# Designing a nanobody against SarZ

The target is the HTH-type transcriptional regulator SarZ from Dehalobacter.

Target sequence: MEDCIYKSSPYRSPGSRIAVLYRMDRDFFAKKLKEYCLGTSEMAVLLQLSYYRELSQDQISTNIVMDKTTLSKIVKKLLHKGHIYMVRDTQDNRVHLLGLTQKGQEMIPVLKDATAEWVSIISKGFEPEEITLFCNILDRMIVSVEAYEADQVNN

Starting nanobody, numbered sequentially along the chain: EVQLQESGGGLVQAGGSLRLSCAASGRYVSRYAMGWFRQAPGKEREFVAEIQPSGSSTYYADSVKGRFTISRDNAKNTVYLQMNSLKPEDTAVYYCAARYQGWGFIPYWGQGTQVTVSS

Predicted starting complex, target first:
């Protein structure tokens, strides 16, 4: 019998726990946003526009590390639902700028409240110092992966 | 974790200039997008400018385009906001901010520095 999950014992690593939490995170927001007919990728785009007011699709794709094909589909959904507007940049007709409509602006408190609720759930029973340390460790892991990837490109 | 400390705020007359600095500490801080937000009394905090980790891309709010310039010195882990042609409506507390790419929110903020532009 050969079982790929036992070849290197990777199922006991932080990666499997991160994957489980990520799925639980996505499921939580999918349920919370269902009554508003929004997906979690749409949520990410709306939050970006709340911070920056107007962004091109290229800027959004870079900011949230989302491929352009996926982002184009999300933008079409948000335009259809009336949460965002799109205009041509008057100084460069090849560039479209996206911004929040009033309907989109009204969603922002809902998205922030849902985020706060999720944080409360996953932080329950921990001291604040533990959560701070956990976030710091996660940030350092992300930086380590990016440093590794940058080194691979330069070699 | 990332810690941010602003400096350079103060009182300046309309038409004048001011340069804000944000010293960042933490491992691999140079890989974070960093920027400035501001909040006037009774108003919501609003975006001013942001610079990507490489320095290759900068973004500005329409209200400050052409007057403000953001830059970074990764050797010093410091981000600068050069504010020229200041107007009374630029009066606000200016906050330094840092985030990693792909995040939908901004987890790291400075304490703020007051900028007051008198007419």
């Amino acid at each position: 019998m050969e079982d790929c999950i036992y070849k290197s014992s990777p199922y006991r690593s932080p990666g499997s726990r991160i994957a489980v939490l990520y799925r639980m995170d996505r499921d939580f927001f999918a349920k919370k946003l269902k009554e508003y007919c929004l997906g979690t990728s749409e949520m990410a785009v709306l939050l970006q526009l709340s911070y920056y007011r107007e962004l091109s699709q290229d800027q959004i794709s870079t900011n949230i590390v989302m491929d352009k094909t996926t982002l184009s589909k999300i933008v079409k959904k948000l335009l259809h639902k009336g949460h965002i507007y799109m205009v041509r940049d008057t100084q460069d007709n090849r560039v479209h700028l996206l911004g929040l409509t009033q309907k989109g602006q009204e969603m922002i408190p809902v998205l922030k409240d849902a985020t706060a609720e999720w944080v409360s759930i996953i932080s329950k029973g921990f001291e604040p110092e533990e959560i701070t340390l956990f976030c710091n460790i996660l940030d350092r892991m992300i930086v380590s992966v990016e440093a590794y990837e940058a080194d691979q490109v330069n070699n | 974790e990332v810690q941010l400390q602003e400096s350079g705020g103060g009182l300046v007359q309309a038409g004048g200039s001011l340069r804000l600095s944000c010293a960042a500490s933490g491992r691999y801080v140079s890989r974070y997008a960093m920027g400035w937000f501001r909040q006037a009394p009774g108003k919501e905090r609003e975006f001013v400018a942001e610079i990507q980790p490489s320095g290759s891309s900068t973004y500005y709010a329409d209200s400050v385009k052409g007057r403000f310039t953001i830059s970074r010195d990764n050797a010093k882990n410091t981000v600068y906001l050069q504010m020229n042609s200041l107007k009374p409506e630029d009066t606000a507390v200016y906050y330094c901010a840092a985030r990693y790419q792909g995040w939908g929110f901004i987890p790291y903020w400075g304490q703020g520095t007051q900028v007051t532009v008198s007419s």

All structures and binding effects here are computed predictions, not measurements.

## 1. R31Y and G102R

Problem: The binder's R31, in CDR1, rests against target A147, while G102, in CDR3, forms a backbone-to-backbone hydrogen bond with target N63. Is the R31Y/G102R variant predicted to bind worse than the starting baseline?

Solution: Yes, it is worse. The model cannot place it reliably, so neither mutation can be singled out.

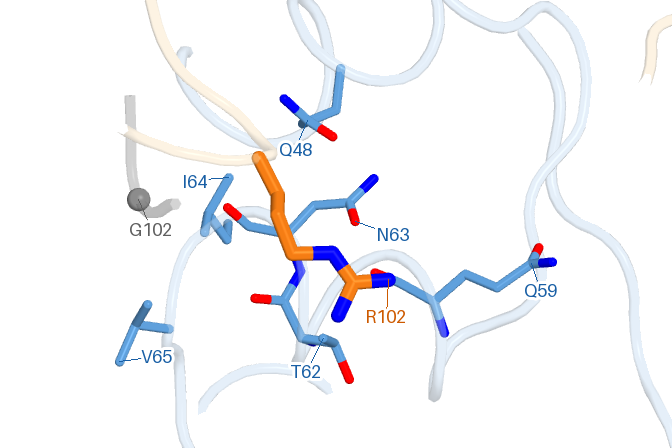
G102R laid onto the earlier pose near target N63 and V65, with the old side chain gray, the new one orange and target residues blue. Throughout, dashed lines are the polar contacts of just the one model drawn; some don't hold up in repeat predictions, and the text doesn't count them.

## 2. R31Y and Y100P

Problem: In CDR3, Y100 lies against target I142, V143 and E146, hydrogen-bonding to E146. Does pairing Y100P with R31Y help or harm predicted binding?

Solution: It harms. Proline cannot make tyrosine's hydrogen bond, but with the pose uncertain, the cause stays open.

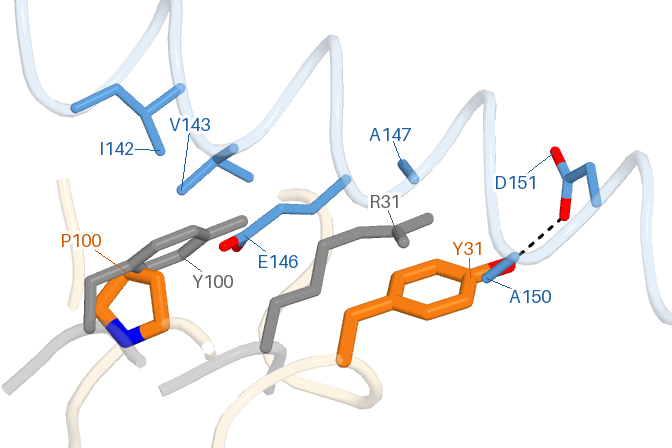
R31Y and Y100P near target V143, E146 and A147.

## 3. R31Y and I106F

Problem: I106, in CDR3, leans on target Y51 and hydrogen-bonds to it through the backbone. What do I106F and R31Y together do to the complex's predicted strength?

Solution: They weaken it, and no dependable pose emerges. The losses so far share R31Y, though none tests it alone.

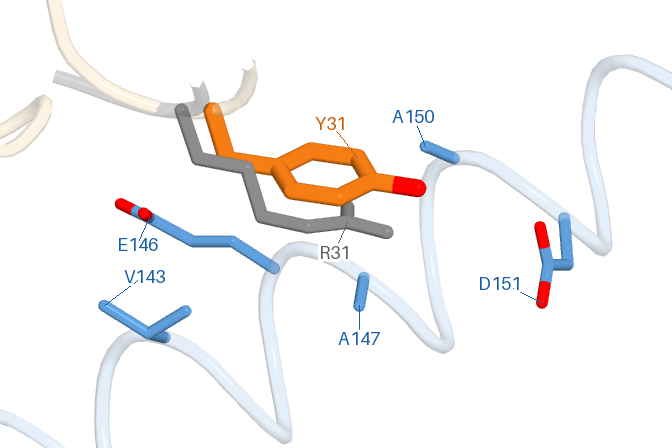
R31Y near target A147, A150 and D151.

## 4. R31W

Problem: R31W alone replaces the flexible, charged side chain beside target A147 with a large aromatic one. Is predicted binding worse?

Solution: Yes, it is worse, and the pose is again unresolved. Tryptophan may be too bulky here in this design, but no contacts confirm that.

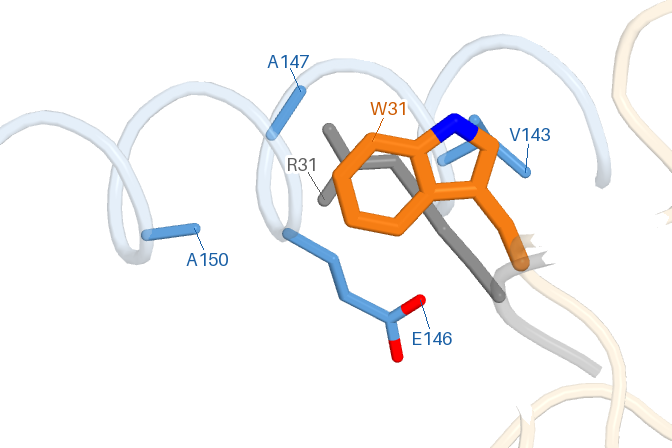
R31W near target V143, A147 and A150.

## 5. Q101L and I106F

Problem: Q101, in CDR3, only grazes target T62, N63 and V65, while I106 contacts target Y51. Do Q101L and I106F help or harm predicted binding?

Solution: They harm it. Without a trustworthy pose, the loss goes unexplained, and the starting design remains the baseline.

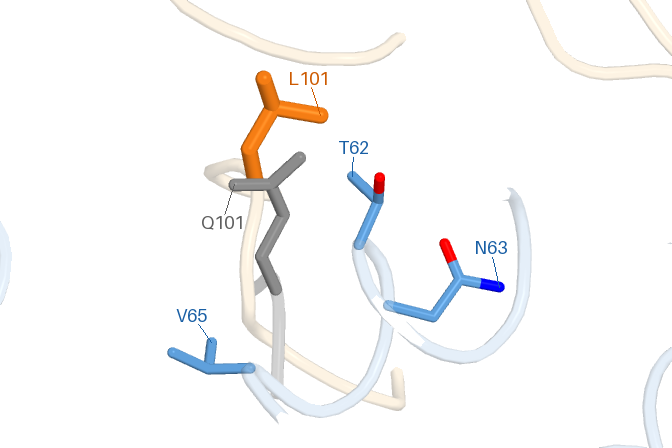
Q101L near target T62, N63 and V65.

## 6. Y100P and G102R

Problem: Y100 touches target I142, V143 and E146, and G102 bonds to the backbone of target N63. What do Y100P and G102R together do to predicted strength?

Solution: They strengthen it, and both enter the baseline. P100 sits against target D139, I142 and V143. R102 contacts target V65, forms salt bridges with E146 and E149, and hydrogen-bonds to E146 through its backbone. Elsewhere, binder Y32 gains target V143, and framework K65 reaches target D89 and Q91.

Proline may shape the loop so that arginine's positive charge meets the acidic helix surface, though this step cannot divide the credit.

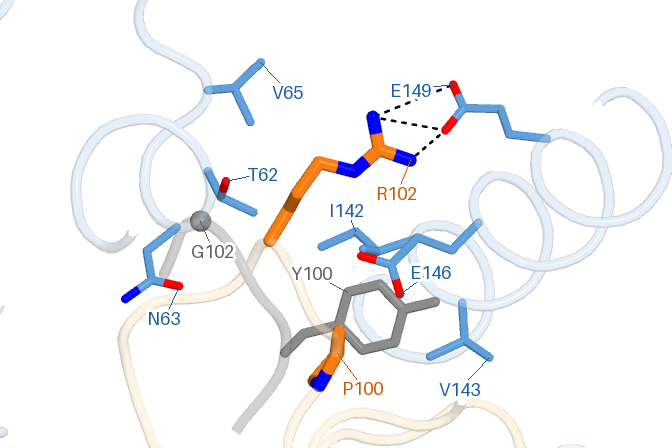
Y100P and G102R near target I142, V143, E146 and E149.

## 7. P100N and G104T

Problem: P100 rests on target D139, I142 and V143, while G104, also in CDR3, brushes target Q48, Y51, Y52 and N63. Is the P100N/G104T variant predicted to bind worse than the baseline?

Solution: Yes, far worse, with no reliable placement. Losing proline's rigidity or crowding the space around glycine could each disturb the loop.

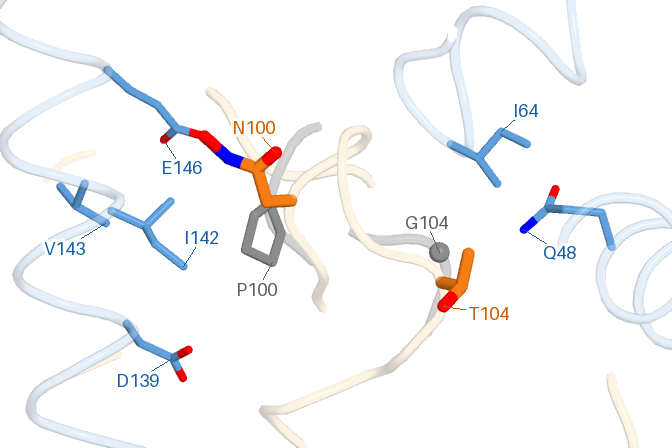
P100N and G104T near target Q48, D139, I142 and V143.

## 8. R99F and I106P

Problem: R99, in CDR3, hydrogen-bonds to target Y52 and N63, and I106 lies against target Y51. Do R99F and I106P help or harm predicted binding?

Solution: They harm it greatly, leaving the pose uncertain. Phenylalanine's side chain cannot supply arginine's hydrogen bonds, and proline restricts the backbone. Either could be responsible.

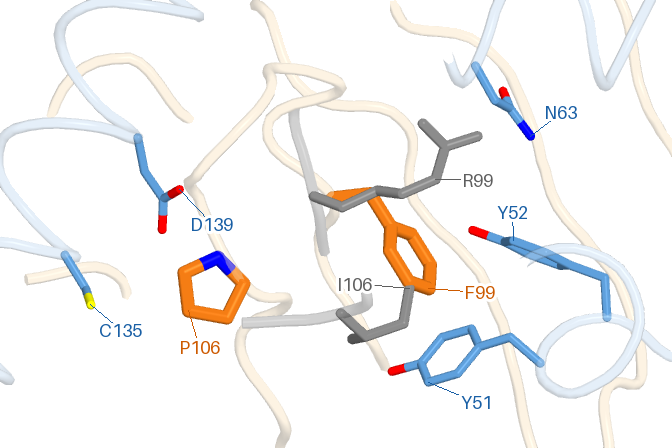
R99F and I106P laid onto the earlier pose near target Y51, Y52 and N63.

## 9. R102Q

Problem: R102 touches target V65 and pairs with the charges of target E146 and E149. What does R102Q do to predicted strength?

Solution: It weakens the complex sharply, and the model finds no convincing pose. Glutamine is polar but neutral, so the likely cost is the salt bridges.

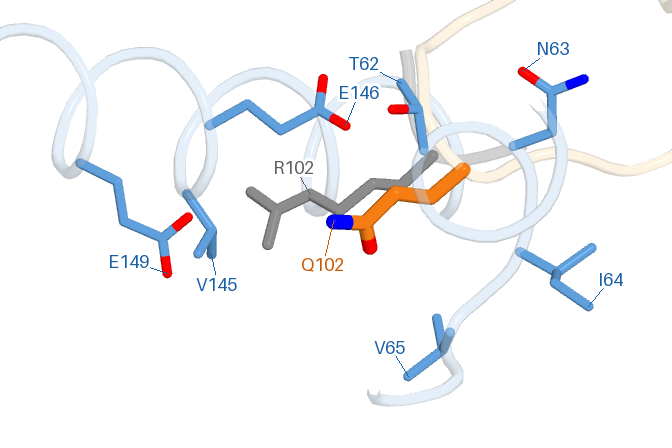
R102Q near target V65, E146 and E149.

## 10. R102N

Problem: R102N puts a shorter amide in place of the arginine that reaches target V65, E146 and E149. Is predicted binding worse than the baseline's?

Solution: Yes, it is worse. N102 keeps V65 but loses both glutamates, and P100 lets go of target D139, I142 and V143. Together, the two amides suggest that arginine's charge and reach anchor this stretch of CDR3.

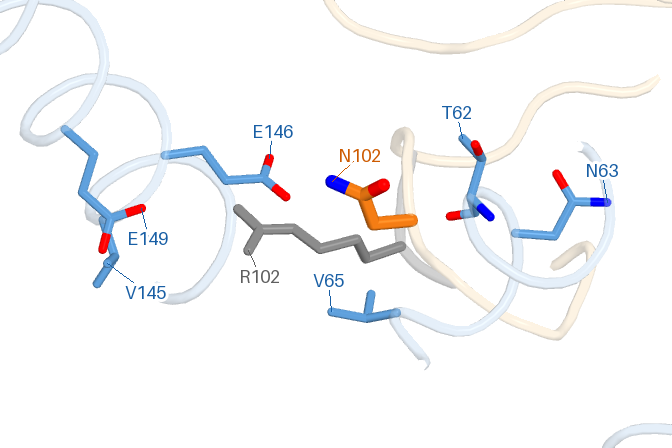
R102N near target V65, E146 and E149.

## 11. Y28V and I106V

Problem: Y28, in CDR1, contacts target V143, and I106 contacts target Y51. Do Y28V and I106V help or harm predicted binding?

Solution: They harm it. V28 still meets V143, but V106 makes no lasting contact. P100 also loses target I142 and V143, and Q101 its backbone bond to target E146. Smaller side chains may seat the binder less well, though their effects are not separated.

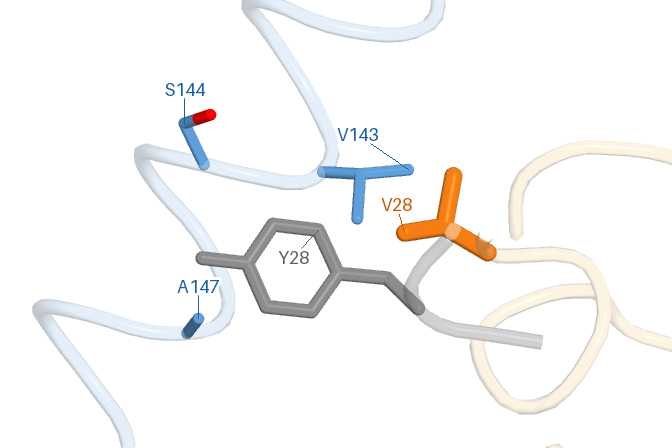
Y28V near target V143, S144 and A147.

## 12. R31Y

Problem: In the baseline carrying P100 and R102, R31 lies against target V143 and A147. What does R31Y do to predicted strength?

Solution: It strengthens the complex greatly and is carried forward. Y31 covers target A147 and A150 and hydrogen-bonds to D151. Binder Y28 gains target S144 and A147, and framework F37 gains target Y52, although binder E50 loses its bond to Y52.

The small alanines probably leave room for a flat ring, with the hydroxyl reaching the aspartate. R31Y also appears in three losing variants, none with both P100 and R102, so its benefit seems to depend on CDR3.

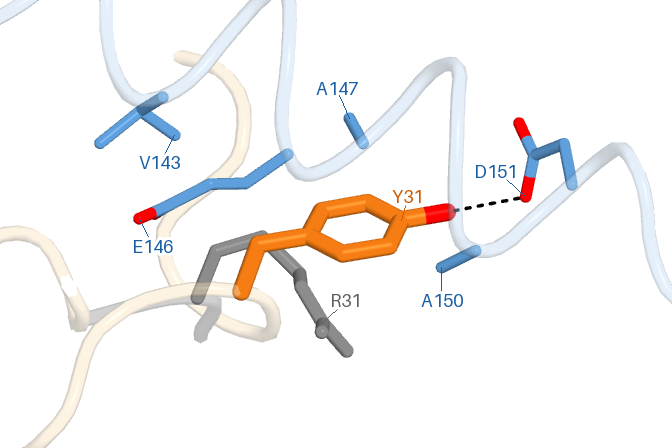
R31Y near target A147, A150 and D151.

## 13. P100R and F105M

Problem: P100 contacts target D139, I142 and V143, while F105, in CDR3, nestles against target L47 and Y51. Is the P100R/F105M variant predicted to bind worse?

Solution: Yes, far worse, and its position is unresolved. Both mutations trade a ring for a flexible chain, which may loosen the fit, but neither is isolated.

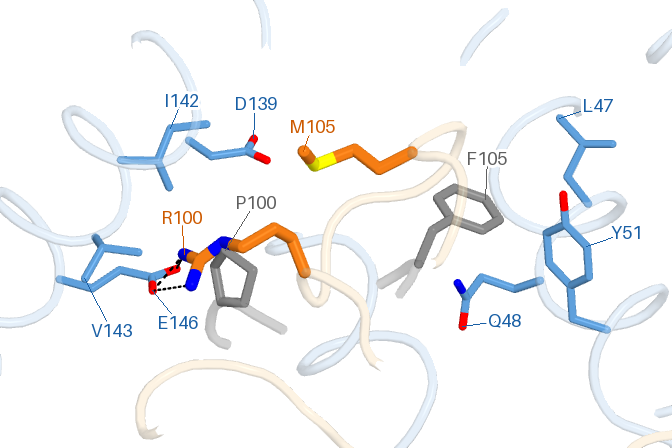
P100R and F105M near target L47, Y51, D139 and I142.

## 14. R27S and Y28T

Problem: In CDR1, R27 skims target S144, and Y28 spreads over target V143, S144 and A147. Do R27S and Y28T help or harm predicted binding?

Solution: They harm it greatly. Neither new residue holds a contact. R99 loses its bond to target N63 and R102 its salt bridge to target E146, and binder E50 regaining target Y52 does not compensate. Losing the tyrosine's broad surface is a plausible cause, but R27S may contribute.

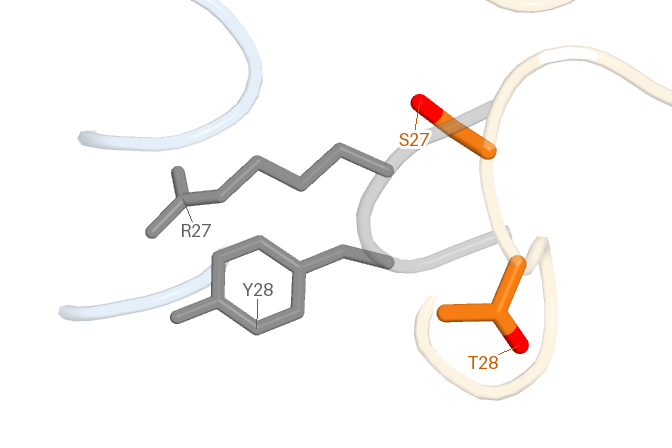
R27S and Y28T, with the old binder laid onto the new pose and no target residue close enough to draw.

## 15. I106F

Problem: I106 holds target Y51 through side-chain contact and a backbone hydrogen bond. What does I106F alone do to predicted strength?

Solution: Nothing notable, so the baseline stays. F106 keeps both interactions and adds target Y52, while binder Y108 meets target N136. However, framework F37 loses Y52, and framework E46 loses its salt bridge to target R53. Gains and losses appear to cancel.

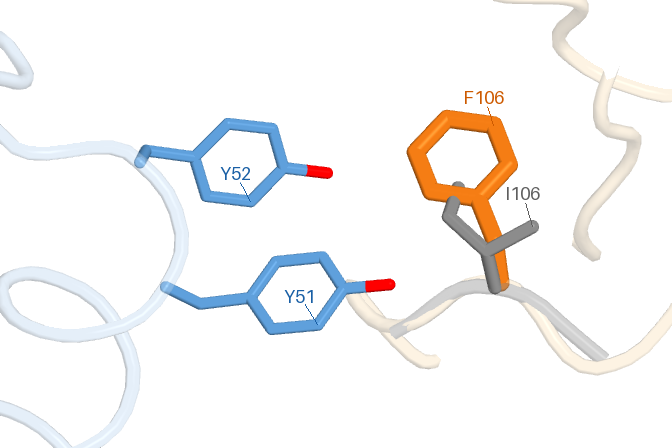
I106F beside target Y51 and Y52.

## 16. W103Y and I106F

Problem: W103, in CDR3, rests on target D139, and I106 on target Y51. Is the W103Y/I106F variant predicted to bind worse than the baseline?

Solution: No, it is better, and both mutations are kept. F106 spans target Y51 and Y52, while Y103 only brushes target N63, D139 and I142. In CDR2, E50 and Y59 now contact Y52, with E50 hydrogen-bonding to it. The same F37 and E46 contacts disappear as before, as does G104's backbone bond to Y52.

Since I106F alone is neutral, W103Y seems to tip the balance, at least alongside F106. Its own contacts do not explain the gain, but a smaller ring may let the rest settle better.

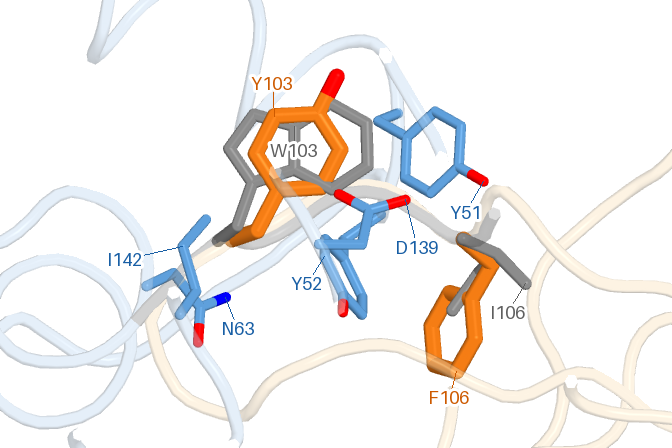
W103Y and I106F near target Y51, Y52, N63 and D139.

## 17. P100G and Q101K

Problem: P100 contacts target D139, I142 and V143, and Q101 lies against target E146, bonding to it through the backbone. Do P100G and Q101K help or harm predicted binding?

Solution: They harm it greatly. G100 only grazes target V143 and E146. K101 keeps the backbone bond and touches target T62, but forms no salt bridge. Binder E50 and Y59 also stop pressing against target Y52. Glycine's flexibility and missing side chain are likely costs, though Q101K may share the blame.

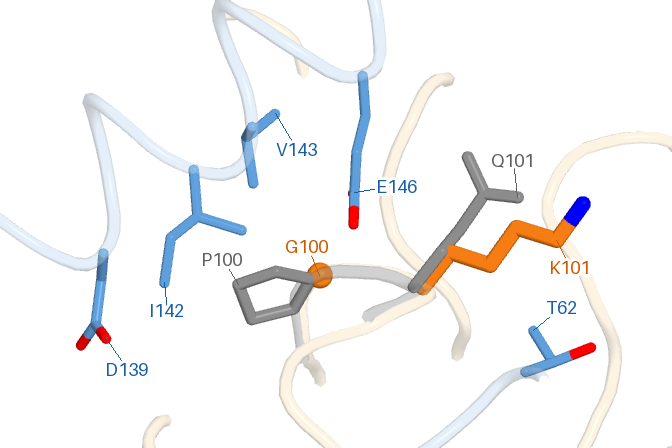
P100G and Q101K near target T62, V143 and E146.

## 18. P100Y

Problem: P100Y restores the original tyrosine where proline meets target D139, I142 and V143. What does it do to predicted strength?

Solution: It weakens the complex sharply. Y100 keeps those contacts and adds a hydrogen bond to D139, and nearby residues gain contacts too. Yet binder E50 and Y59 no longer press against target Y52, and binder Y108 loses its bond to D139. The local contacts do not explain so large a loss, which suggests that proline matters for loop shape.

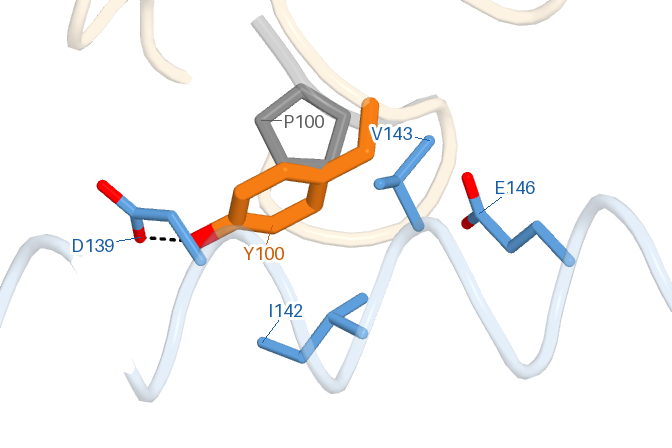
P100Y near target D139, I142 and V143.

## What SarZ asks of a binder

The best design comes from step 16 and carries R31Y, Y100P, G102R, W103Y and I106F. It is predicted to bind far better than the start, with a confidently modelled interface.

Final sequence: EVQLQESGGGLVQAGGSLRLSCAASGRYVSYYAMGWFRQAPGKEREFVAEIQPSGSSTYYADSVKGRFTISRDNAKNTVYLQMNSLKPEDTAVYYCAARPQRYGFFPYWGQGTQVTVSS

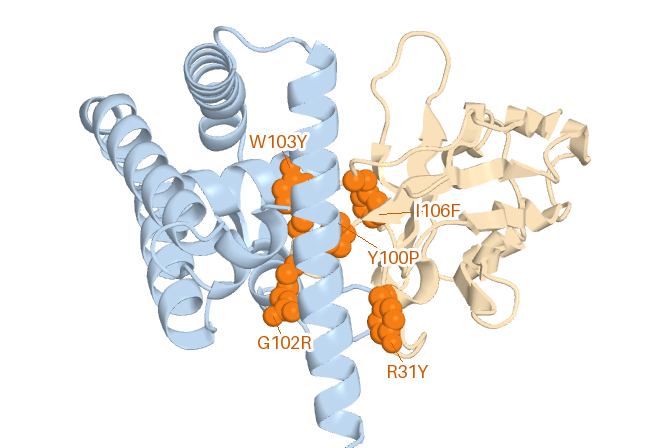
The final complex, with the target pale blue, the binder pale orange and side chains that differ from the start as orange spheres.

Along the target helix from D139 to A150, the predictions favor a rigid proline at binder position 100 and a long, positive arginine at 102, facing target E146 and E149. With those in place, they favor tyrosine at 31 over target A147 and A150, beside binder Y28 and Y32 on target V143.

Around target Y51 and Y52, the favored design presents aromatic rings at binder positions 37, 47, 59, 105 and 106, with hydrogen bonds from E50 and R99. Many of these residues are never varied, so their roles rest on modelled contacts. Tyrosine is preferred to tryptophan at 103 when 106 is phenylalanine.

The predictions argue against neutral amides at 102 and against replacing P100. Less directly, because the evidence comes from paired mutations, they discourage shrinking Y28 or residue 106 and altering R99, G104 or F105.